Interviewer: The target is an acyl-CoA thioesterase from Acidobacteriota: MESRTVDDSRVQMTEIVLPADTNDKGSVFGGRILALIDKCAGIAAMRHSNSVCVTASVDSVAFLNPVRVGDVVSLTGILTAAFSTSMEIKVEVWSENPIARTRQLTTTAYVTMVAVDGNFKPRSCAPLEARNDVERDRAARANERRRQRLDSRIRA

The starting binder has 64 residues: MSKRKEQMFELVDKAFDYIREALPGEEDLLPVITEFDIEKGRLRVDVYNAEGRRFVFNFKQKFN

Here is the predicted structure of the unmutated complex.
């Protein structure tokens, strides 16, 4: 199976926050942020694997800063590693107040996606080629996170 | 799976509401989702206050 690069599957999404996306204090619902993260990761995984993908897990998600009505929200999704049938995607969520000209990182997440066939059984996906030291380090850290996930499942 | 996933997203919002009511005197709370398992319906949120004290909340979604 021919390998692919991070840029072959990179995702960029941009949204404007509407009142319907916020609680009564004007902050975006955490579930809405997670839904955007899931969509972003799913698109990256589909591009890489040319398969339907399902979400297996989301690693720790820190909500570093609130997102307010009227903010512009941008998400970036990149594969950090591809395993046999699964992929890890790093998603960053940034908020921008274009009036104040401020931009800040709101949330990061690591999402594990599994490529599946028409019967929703795992299928093989293409390897990810690391082309530089940054990408090699990302893959090493992704492997560490995967090991931790597998250890916690065994520790049931 | 998409139905369970949507229920889990709604659970996060309910969880954040519950946490705000459970910690009413706390401001500048930092919530961190440390477990989000769609298959098992498990959600864990660790919340840190300004002094770095950690409060742990566990939530479960029943799938009928």
């Amino acid at each position: 199976m021919e390998s692919r690069t991070v840029d072959d599957s990179r995702v960029q999404m941009t949204e404007i926050v509407l009142p319907a996306d916020t609680n009564d204090k004007g902050s975006v619902f955490g579930g809405r942020i997670l839904a955007l993260i899931d969509k972003c990761a799913g698109i990256a995984a589909m591009r890489h694997s040319n398969s339907v993908c399902v979400t297996a897990s989301v690693d720790s998600v820190a909500f570093l800063n609130p997102v307010r009505v009227g903010d512009v929200v941008s998400l970036t999704g990149i594969l950090t590693a591809a395993f046999s049938t699964s992929m890890e995607i790093k998603v960053e969520v940034w908020s921008e107040n274009p009036i104040a000209r401020t931009r800040q990182l709101t949330t990061t997440a690591y999402v594990t996606m599994v490529a599946v066939d028409g019967n929703f059984k795992p299928r093989s996906c293409a390897p990810l080629e690391a082309r530089n030291d940054v990408e090699r380090d990302r893959a090493a850290r992704a492997n560490e996170r995967r090991r931790q996930r597998l250890d916690s499942r065994i520790r049931a | 799976m998409s139905k369970r996933k949507e229920q889990m997203f709604e659970l996060v919002d309910k969880a954040f509401d519950y946490i705000r009511e459970a910690l009413p005197g706390e401001e500048d709370l930092l919530p961190v989702i440390t477990e989000f398992d769609i298959e098992k319906g498990r959600l864990r949120v660790d919340v840190y206050n300004a002094e770095g004290r950690r409060f742990v909340f566990n939530f479960k979604q029943k799938f009928n």

Where does it sit?

Designer: Its first helix lies against the target's Phe29, Gly30, Gly31, Leu34, Ala35 and Asp38, while its first strand and the following loop run along the target's Thr55 to Leu64. All structures and outcomes here are computed predictions, with no affinity measurements behind them.

Interviewer: The first candidate has D13W and I33H. Binder Asp13 touches target Phe29 and hydrogen-bonds to the Gly30 and Gly31 backbone; binder Ile33 pairs with target Val61 and packs against it and Phe63. Is it predicted to bind more tightly or more loosely?

Designer: Far more loosely, by prediction, with no reliable pose. Tryptophan cannot accept those hydrogen bonds, and histidine brings polarity to a greasy contact; either could matter.

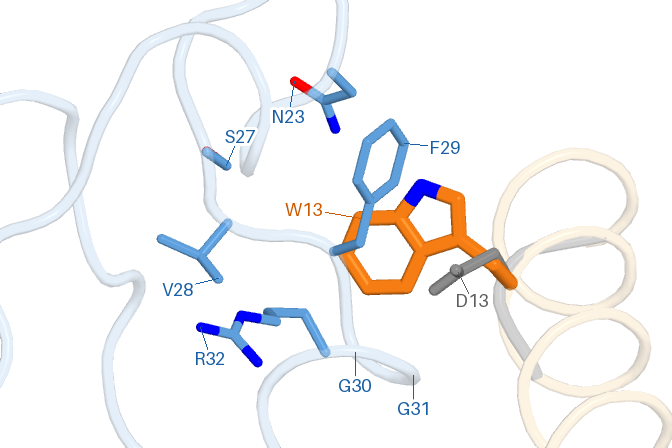
D13W on the earlier pose near target Phe29, Gly30 and Gly31, with the old side chain gray, the new orange and target residues blue. These views use one predicted model apiece and draw its polar contacts as dashes; the text goes by what most predictions agree on, which may be fewer bonds.

Interviewer: Binder Lys5 forms a salt bridge with target Asp38, and binder Phe16 rests on target Gly30 and Phe63. Would K5Q with F16Y raise or lower predicted binding?

Designer: The prediction drops sharply, and the placement is uncertain. Glutamine gives up the charge, and tyrosine's hydroxyl may be awkward to bury.

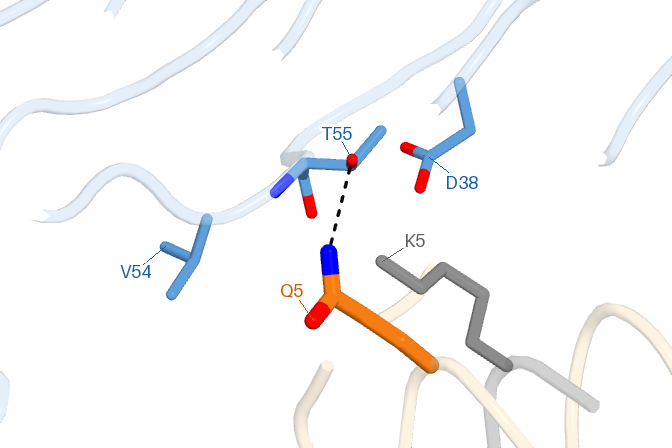
K5Q beside target Asp38, Val54 and Thr55.

Interviewer: What affinity change is expected from K5N with F16Y, at those same contacts?

Designer: A large predicted decrease, again without a dependable pose. Asparagine is neutral and shorter still, but the shared tyrosine could equally be responsible.

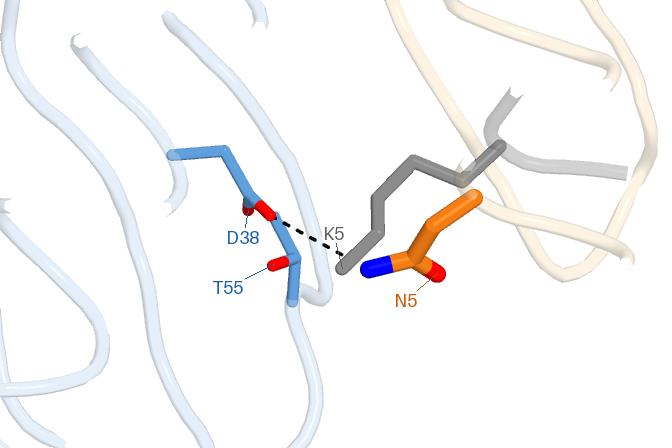
K5N beside target Asp38 and Thr55.

Interviewer: Next come D13E, F16Y and I38T. Binder Asp13 and Phe16 meet the target around Gly30, and binder Ile38 touches target Thr55. How is this expected to bind?

Designer: Much more loosely in the model, which finds no convincing pose. Glutamate may overreach the backbone that aspartate binds. F16Y is a recurring suspect, though it never appears alone.

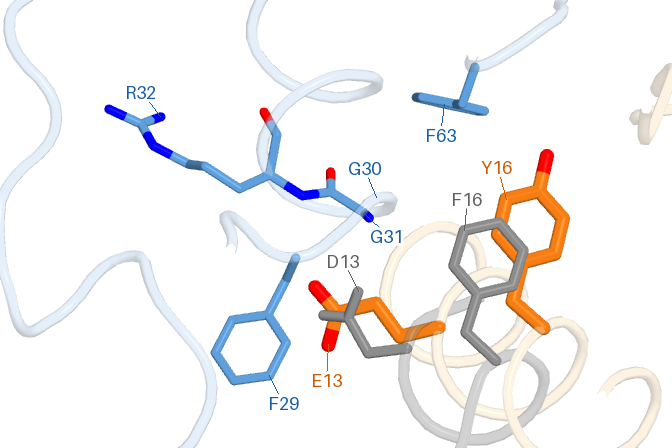
D13E and F16Y near target Phe29, Gly30, Gly31 and Phe63.

Interviewer: What about V12Y, D13I and P31M? Besides Asp13, these replace binder Val12, against target Gly30, Gly31 and Leu34, and binder Pro31, which packs and pairs with target Phe63.

Designer: They are predicted to lower binding, and no pose is trustworthy. Glycines let a helix approach closely, so tyrosine may crowd them, while isoleucine lacks aspartate's hydrogen-bonding group.

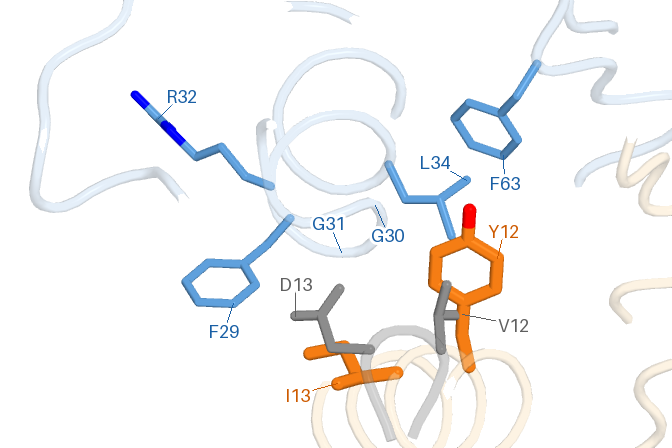
V12Y and D13I near target Gly30, Gly31 and Leu34.

Interviewer: K5L and F16V replace the binder's bridge to target Asp38 and its ring against Gly30 and Phe63. The expected change?

Designer: None to speak of, so the starting binder stays. Binder Leu5 packs against target Thr55, Val16 has no lasting contact, and Val12 loses target Gly30. Apparently neither the bridge nor the ring is indispensable, though the new packing may offset losses.

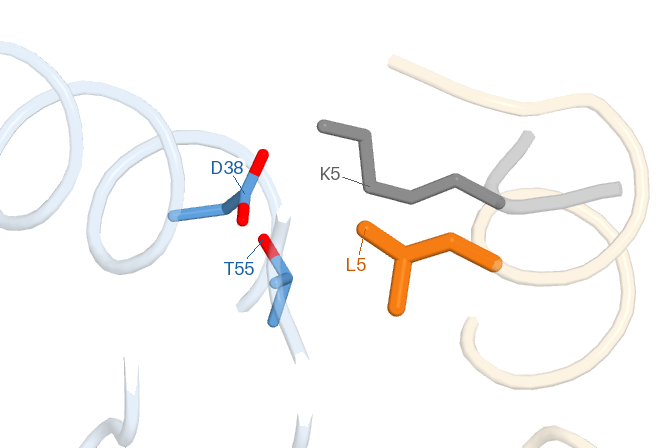
K5L beside target Asp38 and Thr55.

Interviewer: D13N alters the binder's link to the target's Gly30 and Gly31 backbone, and K40R replaces a loop lysine with no stable contact. Is the prediction tighter or looser?

Designer: Tighter, as modelled, and both carry forward. Binder Asn13 keeps target Phe29 and the Gly31 hydrogen bond. Binder Arg40 packs against target Arg153; arginines can stack despite their like charges. Either substitution could explain the gain.

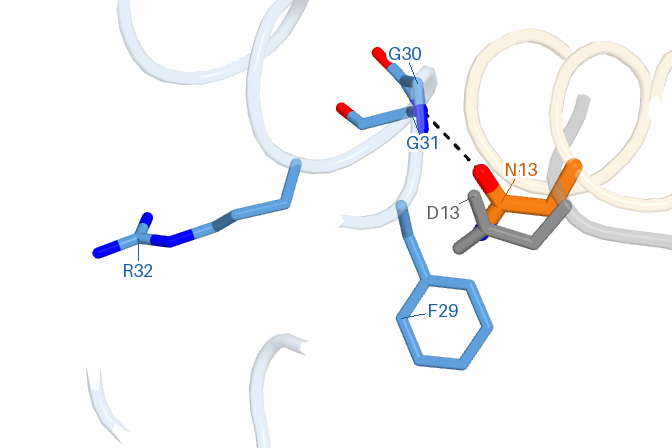
D13N beside target Phe29, Gly30 and Gly31.

Interviewer: Now N13L, P31I and F36I. Binder Asn13 bonds to target Gly31, Pro31 meets target Phe63, and Phe36 packs against target Leu34 and Val58, pairing with the latter. Would computed binding rise or fall?

Designer: The prediction falls steeply, with no settled pose. Leucine forfeits the side-chain hydrogen bond, and isoleucine may not fill the space left by the Phe36 ring.

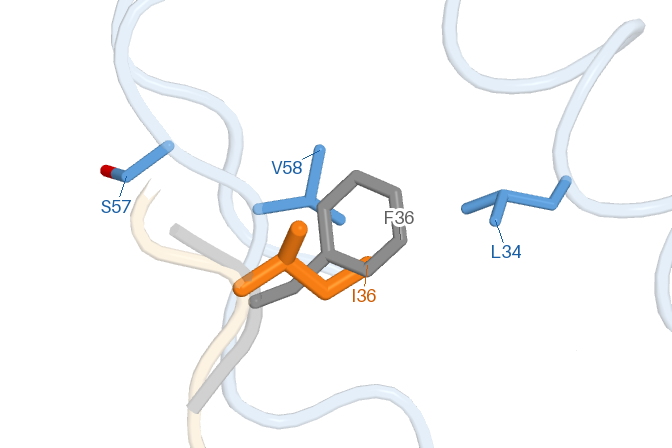
F36I beside target Leu34, Ser57 and Val58.

Interviewer: Consider F9Y, P31K and I38V. Binder Phe9 lies across target Gly31, Leu34, Ala35 and Asp38, with Pro31 on target Phe63 and Ile38 on target Thr55. What is expected?

Designer: A large increase in predicted affinity, making this the best design so far. The pose shifts. Binder Tyr9 hydrogen-bonds to target Asp38, Lys31 lies across target Val61 and Phe63, and Val38 adds packing and a backbone bond with target Ala56. Binder Met8 gains target Asp38 and Thr55, and Lys5 bonds to Thr55, while Asn13 loses its contacts. The new seating may suit both helix and strand, but no single substitution can be credited.

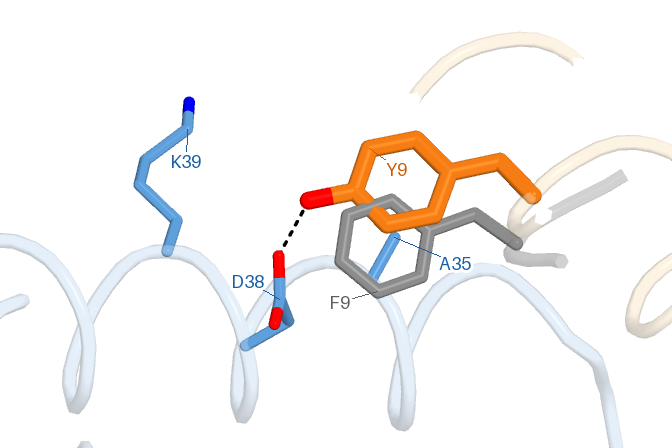
F9Y near target Ala35, Asp38 and Lys39, with the old binder laid onto the new pose.

Interviewer: From there, K31F and T34H. Binder Lys31 covers target Val61 and Phe63, and binder Thr34 pairs with target Ser60. Tighter or looser, as modelled?

Designer: Far looser, the model says. Binder Phe31 makes a backbone bond to target Phe63 without the packing, and His34 only grazes target Ser60. The pose moves, taking binder Met8 off the target. Rings may disturb the strand pairing here.

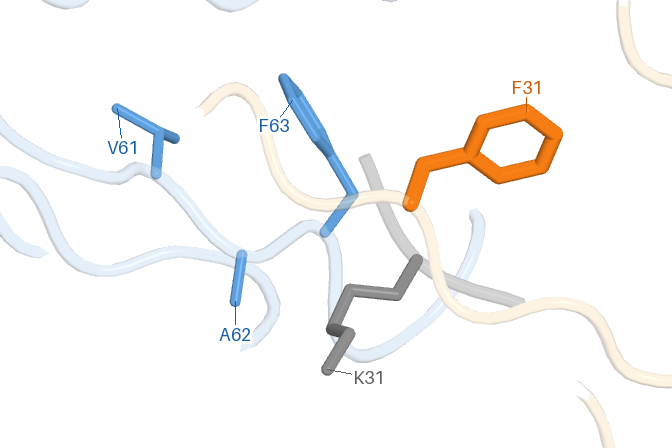
K31F beside target Val61, Ala62 and Phe63.

Interviewer: Binder Arg20 hydrogen-bonds to the backbone of target Ala20 and Phe29. What would R20E do, with K31P at the Val61 and Phe63 contact?

Designer: The pair is expected to lower binding greatly. Binder Glu20 finds a salt bridge to target Lys25 but cannot donate arginine's hydrogen bonds. Binder Pro31 returns to target Phe63, and Met8 disengages as the helix regains some starting contacts. The earlier seating seems partly restored.

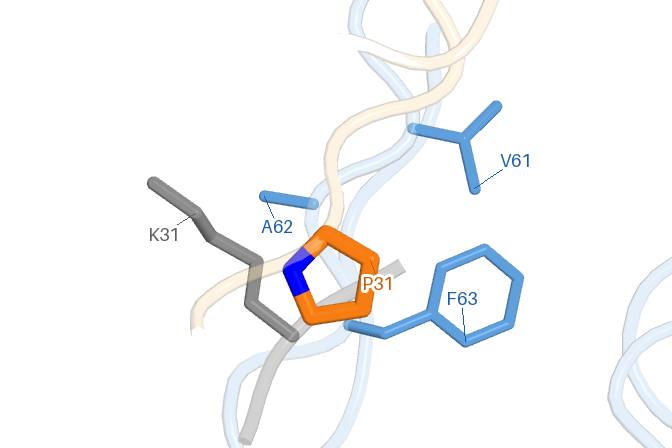
K31P beside target Val61, Ala62 and Phe63.

Interviewer: Then I33P and E39M. Binder Ile33 touches target Val61; binder Glu39 pairs with target Ala56 and forms a salt bridge with Arg153. The expected change?

Designer: A large computed decrease, with no credible pose. Proline lacks a backbone NH and may distort the strand, while methionine removes the charge pair.

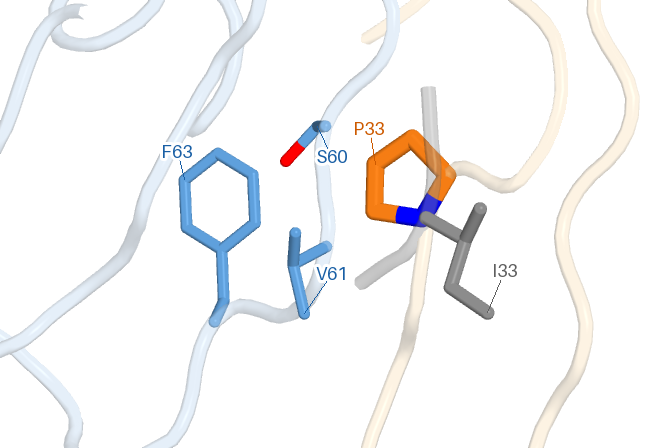
I33P beside target Ser60, Val61 and Phe63.

Interviewer: V32I and V38I each add one carbon. Binder Val32 packs against target Phe29 and Leu64 and pairs with Ala62; binder Val38 sits on target Thr55 and Ala56. Is the expected fit tighter or looser?

Designer: Much looser by prediction, and the placement is unresolved. Space may be limited in this seating, although Ile38 fits the starting pose.

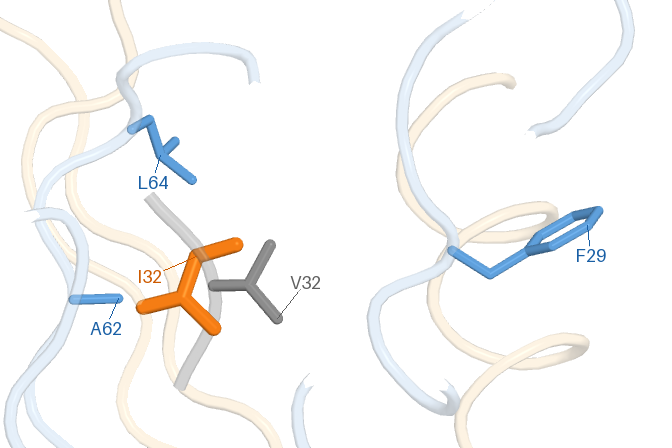
V32I beside target Phe29, Ala62 and Leu64.

Interviewer: Binder Asp28 forms a salt bridge with target Lys25, and binder Leu30 pairs with target Leu64. Would D28V with L30G be expected to raise or lower binding?

Designer: Lower it considerably, the prediction suggests. Binder Val28 makes no persistent contact, Gly30 merely brushes target Phe63, and the pose shifts, again releasing binder Met8. Losing the charge and loosening the strand's end could both contribute.

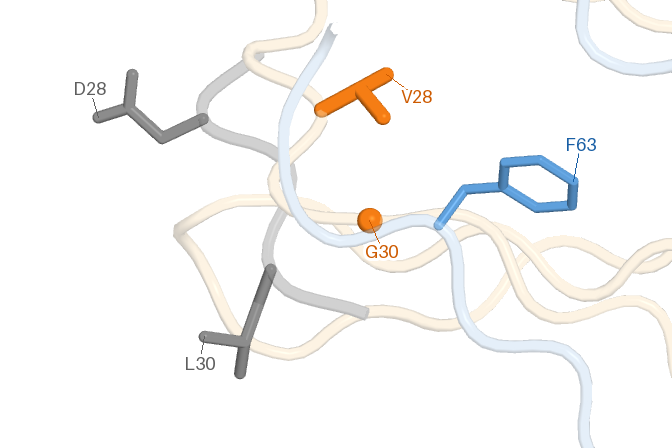
L30G and D28V, with target Phe63 drawn and the old binder laid onto the new pose.

Interviewer: V12G removes the binder side chain against target Gly31 and Leu34, and P24K replaces a loop proline with no regular contact. What change is expected?

Designer: A predicted increase, so both join the best design so far. Binder Gly12 hardly touches those residues, and Lys24 only skims target Asp24. Yet binder Asn13 gains target Gly31, Arg20 gains target Asn23, and Gly25's backbone bonds to target Asp24, while a few contacts elsewhere lapse. Perhaps the helix settles closer or the loop relaxes.

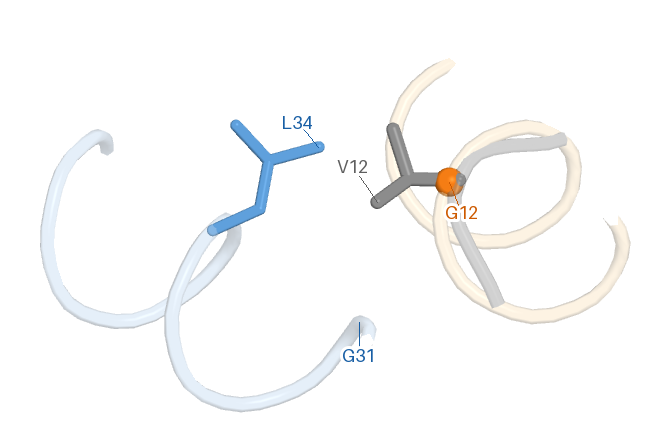
V12G beside target Gly31 and Leu34.

Interviewer: Next, I33V and R40Y. Binder Ile33 now just grazes target Ser60 and Val61; binder Arg40 packs against target Arg153 and bonds to its backbone. Tighter or looser, by prediction?

Designer: Neither; predicted binding is about the same, and the pair is not kept. Binder Val33 remains peripheral, Tyr40 scarcely reaches target Arg153, and Glu39 stops packing against target Ala56. Relief from charge repulsion might balance the lost contacts.

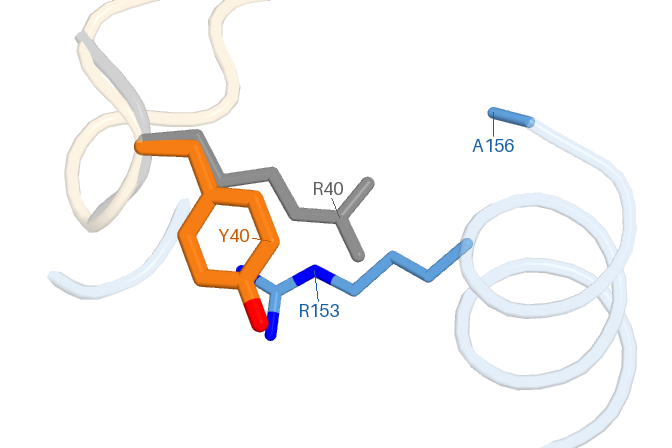
R40Y beside target Arg153 and Ala156.

Interviewer: Binder Ile19 rests on target Phe29, and binder Phe36 on target Leu34 and Val58. What would I19L with F36M do?

Designer: They are predicted to lower binding a great deal. Binder Leu19 loses its contact, Met36 keeps only the backbone bond to target Val58, and Met8 comes away. Both replacements are hydrophobic, so shape probably matters.

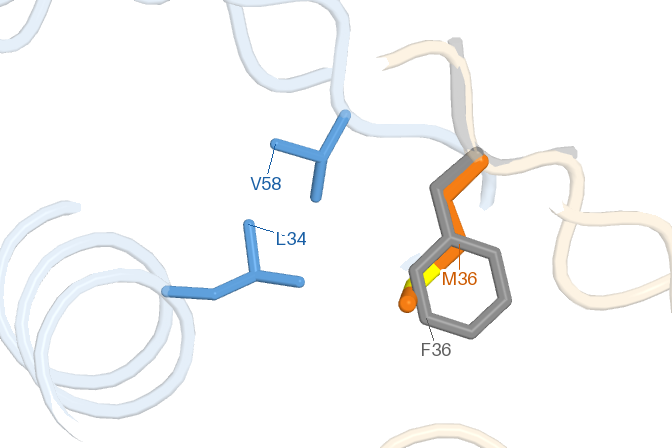
F36M beside target Leu34 and Val58.

Interviewer: Take M8I, E27L and V38T. Binder Met8 touches target Asp38 and Thr55, Glu27 forms a salt bridge with target Lys25, and Val38 packs along target Thr55 to Ser57. The expected change?

Designer: A large decrease in modelled affinity. Binder Ile8 loses contact, Leu27 barely reaches target Lys25, and binder Arg20 and Gly25 lose hold around target Thr22 to Asp24. Binder Thr38 adds hydrogen bonds to the target's Thr55 to Ser57 backbone, but these apparently cannot repay the lost packing and charge pair.

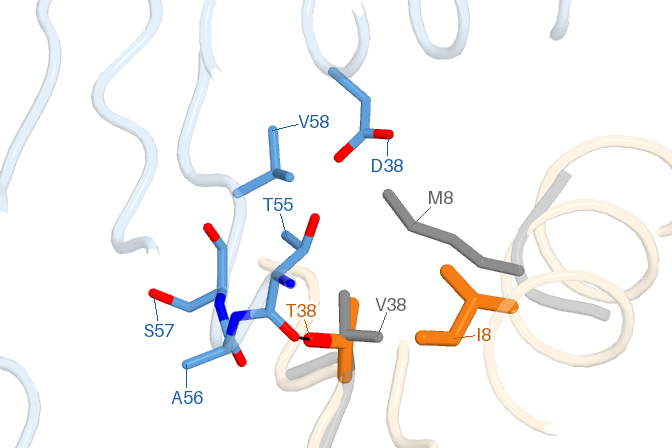
V38T and M8I near target Asp38, Thr55, Ala56 and Ser57.

Interviewer: Which design comes out best overall?

Designer: The one carrying F9Y, V12G, D13N, P24K, P31K, I38V and K40R, predicted to bind far better than the start, with a confidently modelled interface: MSKRKEQMYELGNKAFDYIREALKGEEDLLKVITEFDVERGRLRVDVYNAEGRRFVFNFKQKFN

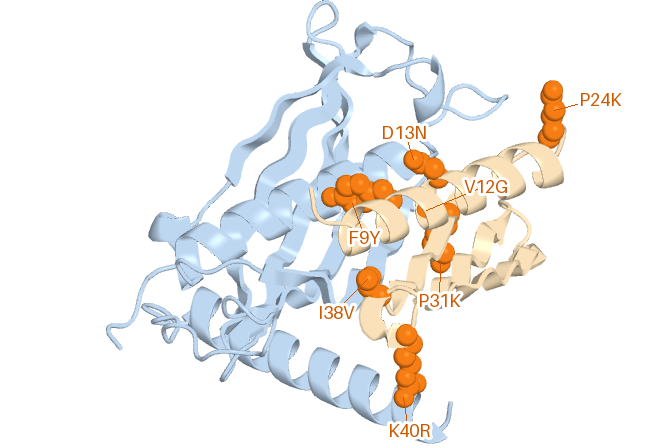
The final complex, with the target pale blue, the binder pale orange and side chains that differ from the start as orange spheres.

Interviewer: So what does this target want from a binder?

Designer: The predictions favor a strand pairing with the target backbone from Ala56 to Leu64, through binder positions 30, 32, 34, 36, 38 and 39. They favor compact valines at 32 and 38, phenylalanine at 36 against target Leu34 and Val58, and lysine at 31 across target Val61 and Phe63.

On the binder helix, they favor methionine's reach at 8 and tyrosine's hydroxyl at 9 by target Asp38, little bulk at 12, and a small polar residue at 13. Binder Phe16 and Ile19 cover target Phe29, while Arg20 donates hydrogen bonds to the nearby target backbone. Acidic binder residues complement target Lys25, from position 27, and Arg153, from 37 and 39. Binder positions 5, 33 and 40 tolerate some change.

The predictions disfavor bulk facing the target's glycines, tyrosine at binder position 16, proline or glycine in the pairing strand, and removing those acidic charges. Every candidate combines substitutions, so each preference remains an inference.